Client: My target is a DUF4177 domain-containing protein from Halobacteria: MSTNDPPRWEYRTLRPPRESTKKEASDPVDELNDLGAEGWEVVETIDYVGGGTKFLLLKRPESVGREGQDG

My starting antibody Fv is: VH: QVQLVQSGGGVVQPGRSLKLSCLASGYSLNNSVMNWVKQRPGRGLEWIGRIRFNDEKIHYNQDFKDRFTISRDKSKNTLYLQMNSLRPEDTAVYYCARSRDFSLADWGQGTLVTVSS VL: DIQMTQSPSTLSASVGDRVTITCKASENLDNYLSWYQQKPGKAPKLLIYGASKLQTGVPSRFSGSGSGTDFTLTISSLQPDDFATYYCGQAFLTPGTFGQGTKVEVK

Computed backbone of the complex, before any changes:
């Protein structure tokens, strides 16, 4: 942990799962919980111009994303 | 440094059981979704299932659900695969792998299980 | 279950060749598709995630493209270290699934 460095944020999106032949989004709770286990937090939704959710926007501390990677 | 170190394999007779282990070092699995993957000799990869470590939510490939059980021990930072009623077609290398971004980003070295009379 | 079909199953190539491997999914994956490399006796190694994002430490000669159901892995100039078997896979939906693999071998 850095002592007094300001936190840096990493962002990503999640497109909610959909049935293959339908526009309706499926409940994304399992996918969200998988990302949550990796430190991601939902910030807000990004909608289509006419409404409806296109993406969930998520963030996490950048330090979590770099944790444990060594070749 | 993330390392997944596997153990518990071997040669067993049909009908017996084995429990495979996958120990993580350099990273707490509490922040992970972990997977088991099977690879028969000379064949492709077959997903067995995954477990979310923090709440123990498990999803199985239905082909394995009746004989294989995924579990974990948070205090030992270890993932397990219990394999029961083993058959010759279960002969394979078994990999553990850590998910990141819905991908299998880090892999253990694999554990060979041989089921033969 | 999502079936993943790779083409070709085997290809012969020389060092320096541009290599293209395709993966077709039976259902829309958006961009939730990964590519893996595996050498004999070794665990698979993640190359590409999110259809097109290069995993840390992977040489830039590897690239991925596509979305939906049609995906492509490209090696721009094949190197000796690249002779291996390649798999596409997805672990977004349950059950996770992999393509049958593409063996890239010396011509």
């Amino acid at each position: 942990m850095s002592t007094n460095d300001p936190p840096r944020w990493e962002y990503r999106t999640l497109r909610p799962p959909r049935e293959s032949t339908k526009k309706e989004a499926s409940d994304p709770v399992d996918e969200l919980n998988d990302l949550g286990a990796e430190g991601w937090e939902v910030v807000e939704t990004i909608d289509y111009v006419g409404g409806g959710t296109k993406f969930l926007l998520l963030k996490r501390p950048e330090s979590v994303g770099r944790e444990g990677q060594d070749g | 440094q993330v390392q997944l170190v596997q153990s518990g394999g071997g040669v067993v007779q049909p009908g017996r059981s084995l429990k495979l282990s996958c120990l993580a070092s350099g990273y707490s699995l509490n922040n992970s979704v972990m997977n088991w993957v099977k690879q028969r000799p000379g064949r492709g990869l077959e997903w067995i299932g995954r477990i979310r470590f923090n709440d123990e939510k498990i999803h199985y490939n239905q082909d394995f659900k009746d004989r294989f059980t995924i579990s974990r021990d948070k205090s030992k930072n270890t993932l397990y695969l219990q394999m029961n009623s083993l058959r010759p077609e279960d002969t394979a290398v078994y990999y553990c792998a850590r998910s990141r971004d819905f991908s299998l980003a880090d892999w253990g070295q694999g554990t060979l299980v041989t089921v033969s009379s | 279950d999502i079936q993943m079909t790779q083409s070709p199953s085997t290809l012969s190539a020389s060092v320096g060749d541009r290599v293209t491997i395709t993966c077709k999914a039976s259902e829309n994956l958006d961009n939730y598709l990964s590519w893996y490399q595996q050498k004999p006796g070794k665990a698979p190694k993640l190359l590409i995630y999110g259809a097109s994002k290069l995993q840390t430490g992977v040489p830039s000669r590897f690239s991925g493209s596509g979305s939906g159901t049609d995906f492509t892995l490209t090696i721009s100039s094949l190197q000796p270290d690249d002779f291996a078997t390649y798999y596409c896979g997805q672990a977004f939906l349950t059950p996770g699934t992999f393509g049958q693999g593409t063996k890239v071998e010396v011509k």

Where does it sit?

Consultant: In the model, heavy-chain Arg50 and Arg52 pair with Asp34 on an acidic target helix, heavy-chain Phe102 rests on Leu14, Glu31 and Leu35, and light-chain Asp30 pairs with Arg15. Numbering is sequential along each chain, and residues without a chain label are the target's. All structures and outcomes here are computed and would need experimental confirmation.

Client: Do heavy-chain Y27N, N54G, R98N and R100Q improve binding?

Consultant: No, predicted binding worsens. Heavy-chain Tyr27 originally lies against Glu67, while the other three only graze the target. The variant has no reliable pose, so the cause is unclear.

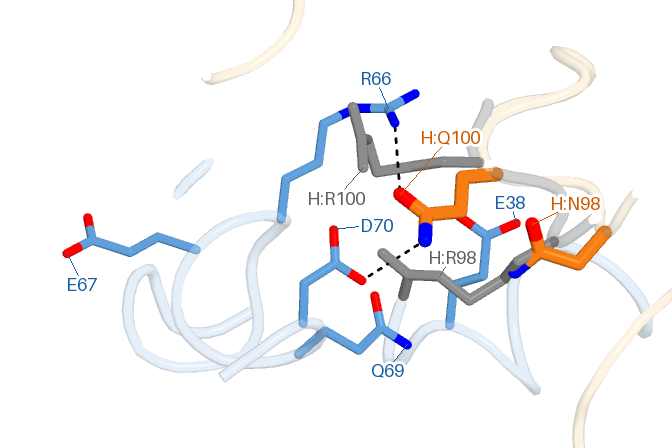
Heavy-chain R100Q and R98N near Glu38, Glu67 and Gln69, with old side chains gray, new ones orange and target residues blue. These views use one predicted model apiece and draw its polar contacts as dashes; the text goes by what most predictions agree on, which may be fewer bonds.

Client: How would heavy-chain N31Q, S32L and R100F with light-chain F92K fare?

Consultant: Likely worse than the running best, with no dependable placement. Lysine replaces a ring covering Leu14, Pro17 and Glu31, which may cost nonpolar contact, but no substitution is isolated.

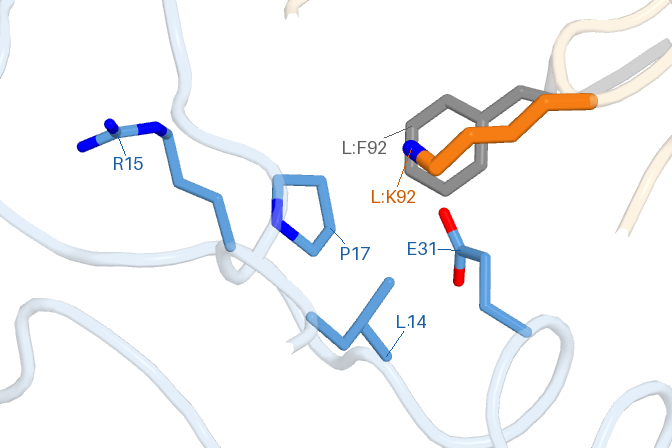
Light-chain F92K beside Leu14, Pro17 and Glu31.

Client: Would I regret ordering heavy-chain E56D?

Consultant: Not really; predicted binding is about unchanged. Both side chains are acidic, and neither holds a target contact.

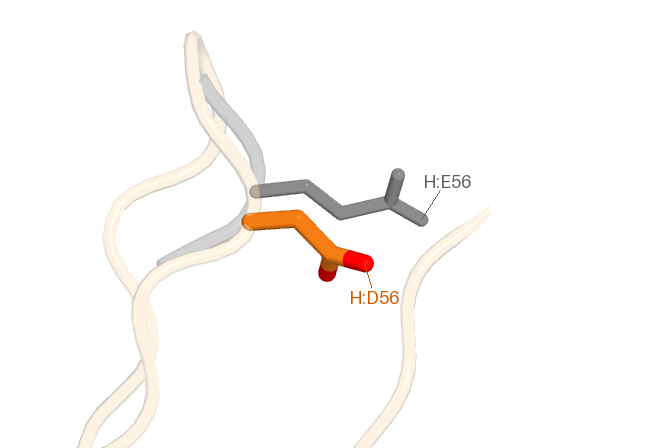
Heavy-chain E56D, with no target residue close enough to draw.

Client: Is the binder improved by heavy-chain R52H, R100Q and F102S with light-chain Y32V?

Consultant: It appears not; computed binding worsens and the pose is uncertain. The substitutions remove arginine's salt bridges to Asp30 and Asp34, the ring on Leu35, and tyrosine's hydrogen bond to the Arg15 backbone. Any could matter.

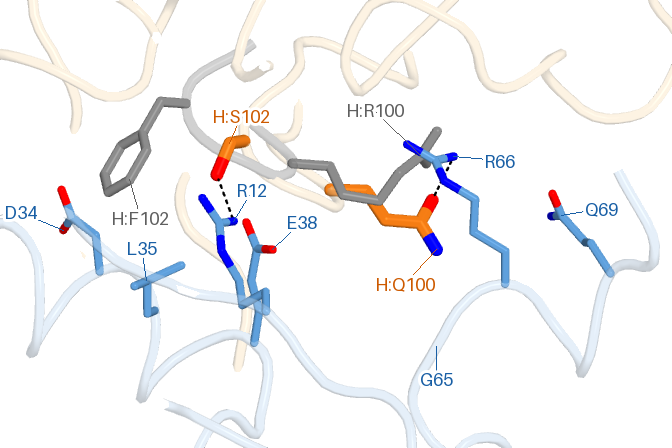
Heavy-chain F102S and R100Q near Arg12, Leu35, Glu38 and Gln69.

Client: How should heavy-chain N31F, R52Y, R100Q and F102Y rank?

Consultant: Far below the running best in predicted binding, without a trustworthy pose. Tyrosine cannot replace arginine's charge at Asp30 and Asp34, and a new hydroxyl may suit the leucine patch poorly.

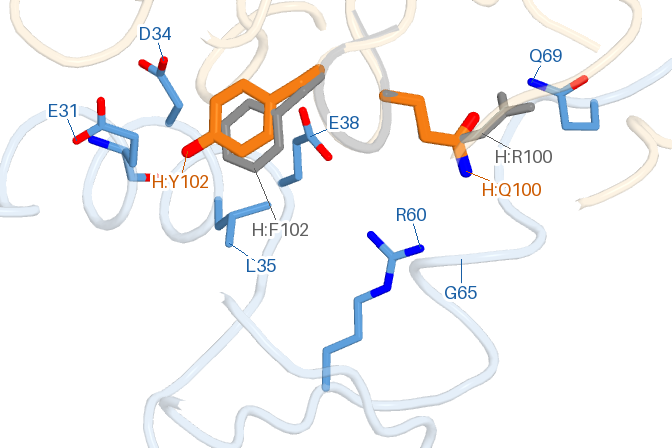
Heavy-chain F102Y and R100Q, overlaid on the earlier pose, near Glu31, Leu35 and Glu38.

Client: Is heavy-chain K57V a gain or a loss?

Consultant: Seemingly neither in the predictions. Lysine only brushes Asp30 and valine makes no lasting contact. Heavy-chain His59 also stops packing on Asp30, at no evident cost.

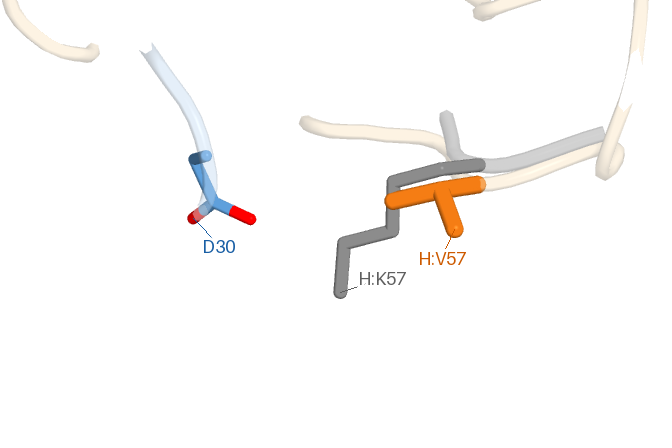
Heavy-chain K57V near Asp30.

Client: Do heavy-chain N31L, V33Y and S99Y with light-chain Y32L improve binding?

Consultant: No, predicted binding is far worse, and no pose is convincing. Tyrosines replace small residues beside Asp34 and Glu38, possibly crowding the helix, and leucine cannot keep the side-chain bond to Arg15.

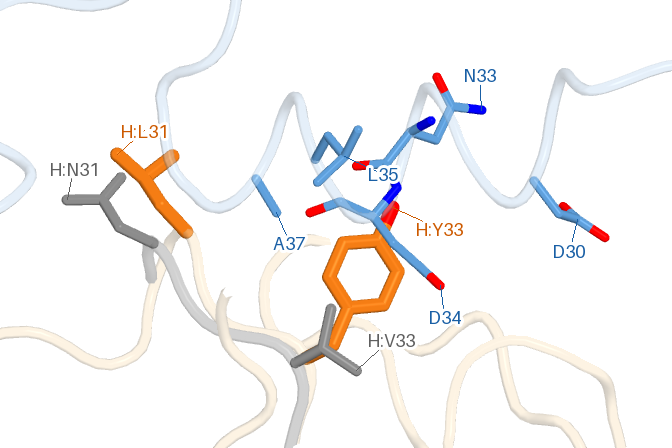
Heavy-chain N31L and V33Y, overlaid on the earlier pose, near Asn33, Asp34 and Ala37.

Client: How would heavy-chain Y27R, V33Y and R52H with light-chain Y32W fare?

Consultant: Likely worse, with the placement unresolved. Losing arginine's charge while adding bulk beside Asp34 is a plausible cause, though the contacts at Glu67 and Arg15 are also at stake.

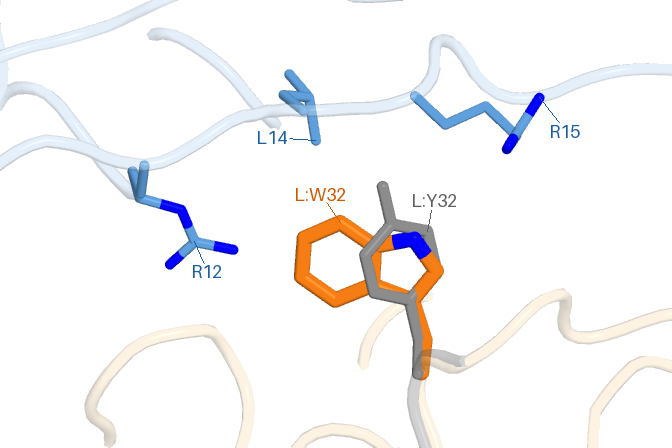
Light-chain Y32W, overlaid on the earlier pose, near Arg12, Leu14 and Arg15.

Client: Would I regret ordering heavy-chain F102L?

Consultant: Probably; predicted binding drops. This substitution alone leaves the pose uncertain. Leucine is still hydrophobic, so the patch of Leu14, Glu31 and Leu35 seems to prefer phenylalanine's broad, nonpolar ring.

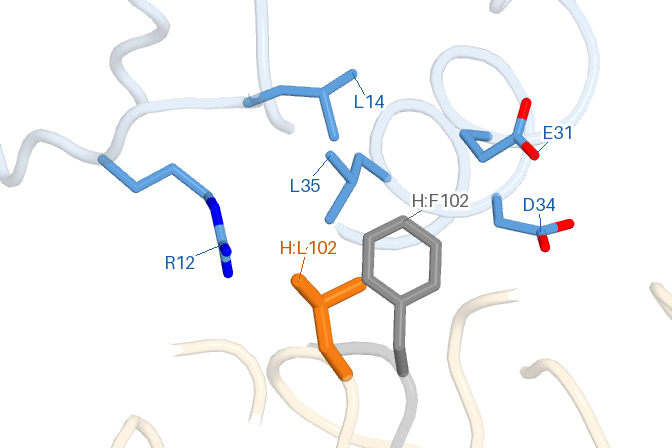
Heavy-chain F102L beside Leu14, Glu31 and Leu35.

Client: Is the binder improved by heavy-chain N31R, S32R and V33F with light-chain D30V?

Consultant: It appears not; computed binding is much worse, with no credible pose. Valine forfeits the Arg15 salt bridge, and three larger heavy-chain residues may not fit beside the helix.

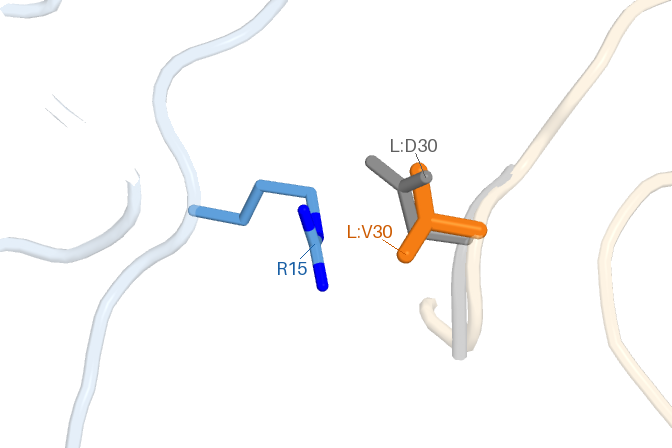
Light-chain D30V, overlaid on the earlier pose, near Arg15.

Client: How should heavy-chain S99R, R100F and D106Q with light-chain Y32D rank?

Consultant: Far above the running best in predicted binding, so all four carry forward. Heavy-chain positions 99 and 100 previously just skim the target. Now, in a shifted pose, heavy-chain Arg99 pairs with Asp34 as heavy-chain Arg50 lets go, and heavy-chain Phe100 nestles against Glu38, Arg60, Gly65, Gly68 and Gln69. Heavy-chain Gln106 gains a hydrogen bond to the Gln69 backbone, and light-chain Asp32 trades tyrosine's Arg15 bond for a salt bridge with Arg12.

Matched charges and broader packing probably help together. R100F also appears in an earlier, weaker design, so it is no guarantee.

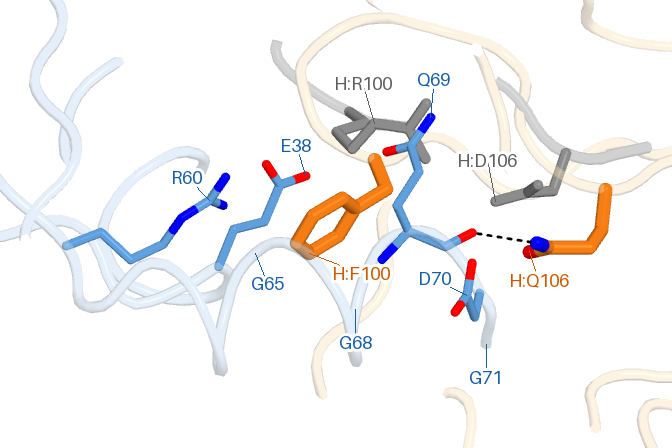
Heavy-chain R100F and D106Q with Glu38, Arg60, Gly65, Gly68 and Gln69.

Client: Are heavy-chain F100R and Q106D with light-chain D32E and T94D a gain or a loss?

Consultant: Seemingly a large loss in predicted binding. Arginine keeps only Gln69 of the ring's partners, and heavy-chain Asp106 loses the backbone bond. Light-chain Glu32 still pairs with Arg12 and light-chain position 94 stays clear, which points toward the heavy-chain reversions.

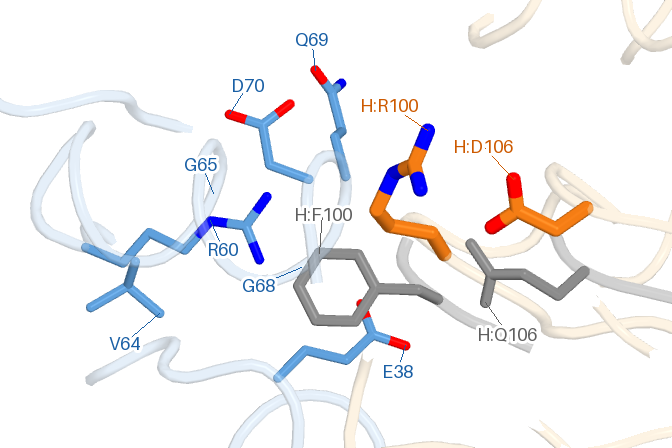
Heavy-chain F100R and Q106D near Glu38, Arg60, Gly68 and Gln69.

Client: Do heavy-chain D101E and S103D with light-chain D32E and K53I improve binding?

Consultant: No, predicted binding worsens. Heavy-chain Glu101 adds salt bridges to Arg12 and Arg66, and heavy-chain Asp103 swaps a Gln69 bond for Arg66. The Arg12 pairing of light-chain position 32 survives, while lysine's faint touch on Glu10 goes. However, the pose shifts, separating heavy-chain Phe100 from Glu38 and heavy-chain Arg98 from Gly68, which may outweigh the new pairs.

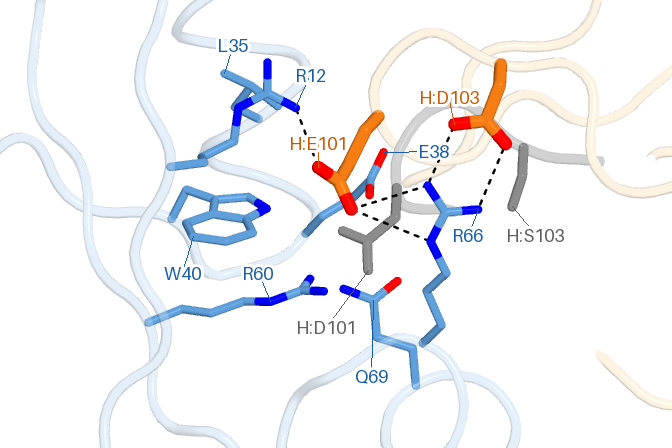
Heavy-chain D101E and S103D among Arg12, Glu38, Arg60 and Arg66.

Client: How would heavy-chain V33I fare?

Consultant: Likely on par with the running best. The larger isoleucine turns a glancing Asp34 contact into packing, and heavy-chain Arg50 regains its salt bridge there, without a clear computed benefit.

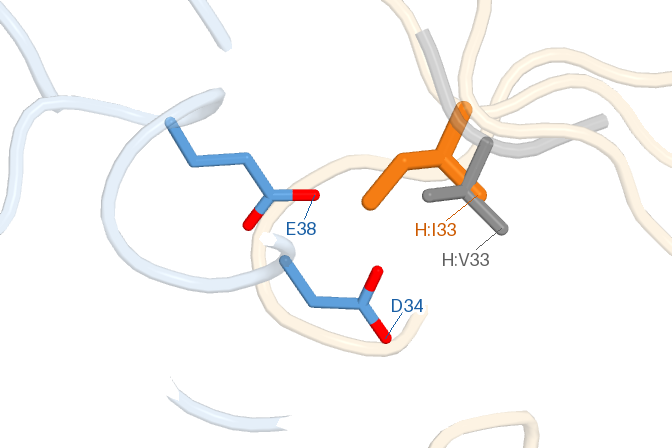
Heavy-chain V33I near Asp34 and Glu38.

Client: Would I regret ordering light-chain Q55H?

Consultant: Not really; predicted binding holds about level. Histidine loses the bond to the Gln69 backbone but still packs on and hydrogen-bonds to that residue, so it seems a fair stand-in.

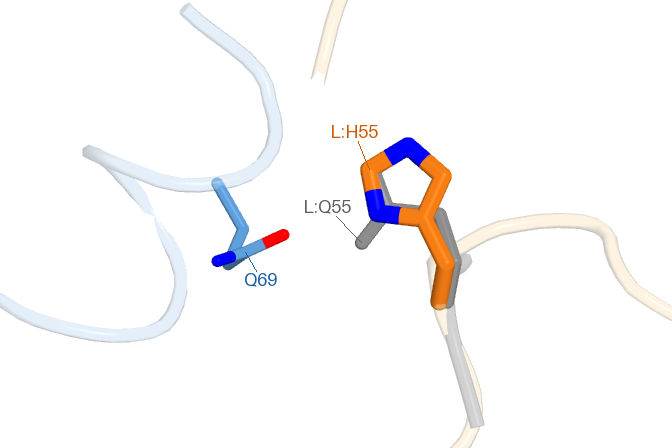
Light-chain Q55H beside Gln69.

Client: Is the binder improved by heavy-chain D55S?

Consultant: It appears so; predicted binding improves, and it carries forward. Neither residue contacts the target steadily. Elsewhere, heavy-chain Asp101 gains a hydrogen bond to Trp40 and heavy-chain Arg52 packs on Asp34, while bonds to Asp30 are lost. These contacts don't settle the reason, though removing an acid may ease repulsion from the acidic helix.

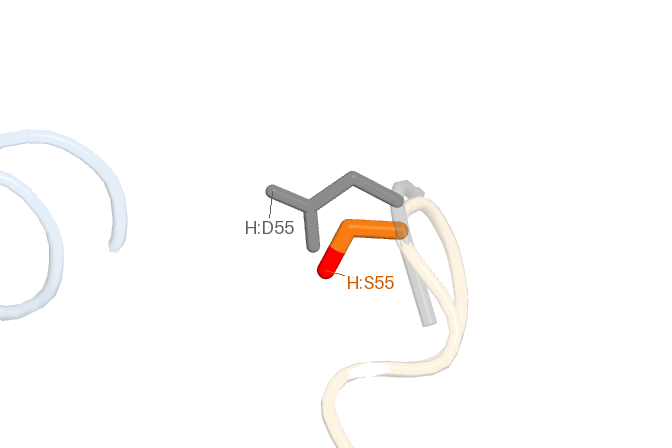
Heavy-chain D55S, with no target residue close enough to draw.

Client: How should heavy-chain F100N rank?

Consultant: Far below the running best in predicted binding. Asparagine hydrogen-bonds to Arg60 and touches Gly68, but gives up the packing on Glu38, Gly65 and Gln69. This lone substitution suggests the ring matters greatly here, probably because glycines let a flat face lie close to the backbone.

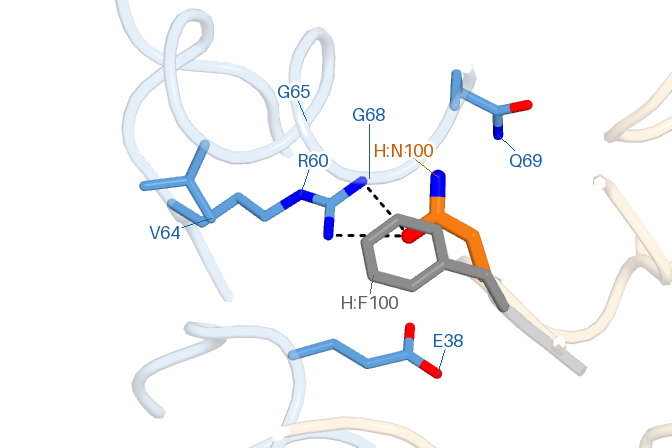
Heavy-chain F100N among Glu38, Arg60, Gly65, Gly68 and Gln69.

Client: Are heavy-chain E56G and D101N with light-chain D32Y and L93K a gain or a loss?

Consultant: Seemingly a loss in predicted binding. Salt bridges to Arg60 and Arg12 become hydrogen bonds, and the Trp40 bond and Arg15 salt bridge disappear. The other two positions make no stable contact, so lost charge pairing is the likelier cause, despite relief from repulsion at Glu38.

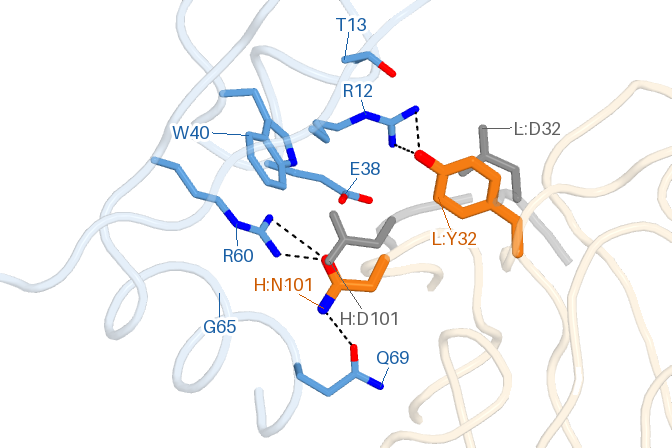
Heavy-chain D101N and light-chain D32Y near Arg12, Glu38, Trp40 and Arg60.

Client: Which design is best overall?

Consultant: The one with heavy-chain D55S, S99R, R100F and D106Q and light-chain Y32D. Its predicted binding is far better than the start's, with moderate confidence in the interface: VH: QVQLVQSGGGVVQPGRSLKLSCLASGYSLNNSVMNWVKQRPGRGLEWIGRIRFNSEKIHYNQDFKDRFTISRDKSKNTLYLQMNSLRPEDTAVYYCARRFDFSLAQWGQGTLVTVSS VL: DIQMTQSPSTLSASVGDRVTITCKASENLDNDLSWYQQKPGKAPKLLIYGASKLQTGVPSRFSGSGSGTDFTLTISSLQPDDFATYYCGQAFLTPGTFGQGTKVEVK

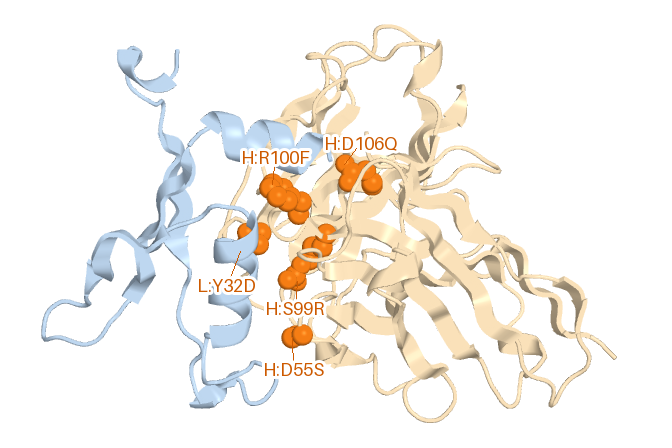
The final complex, with the target pale blue, the binder pale orange and side chains differing from the start as orange spheres.

Client: What does this target want from a binder?

Consultant: The predictions favor phenylalanine at heavy-chain 100, against Arg60 and the Gly65 to Gln69 stretch, and at heavy-chain 102, against Leu35. Single substitutions support both. With evidence only from combined changes, they favor arginines at heavy-chain 52 and 99 for Asp34, and aspartates at heavy-chain 101 and light-chain 30 and 32 for Arg60, Arg15 and Arg12. Gln69 suits neutral hydrogen-bonding partners, such as heavy-chain Gln106 and glutamine or histidine at light-chain 55. Serine is preferred to aspartate at heavy-chain 55.

They argue against replacing either phenylalanine, stripping those paired charges, or adding salt bridges at the expense of packing. Aromatic residues at heavy-chain 33 also warrant caution, since they appear only in weaker designs.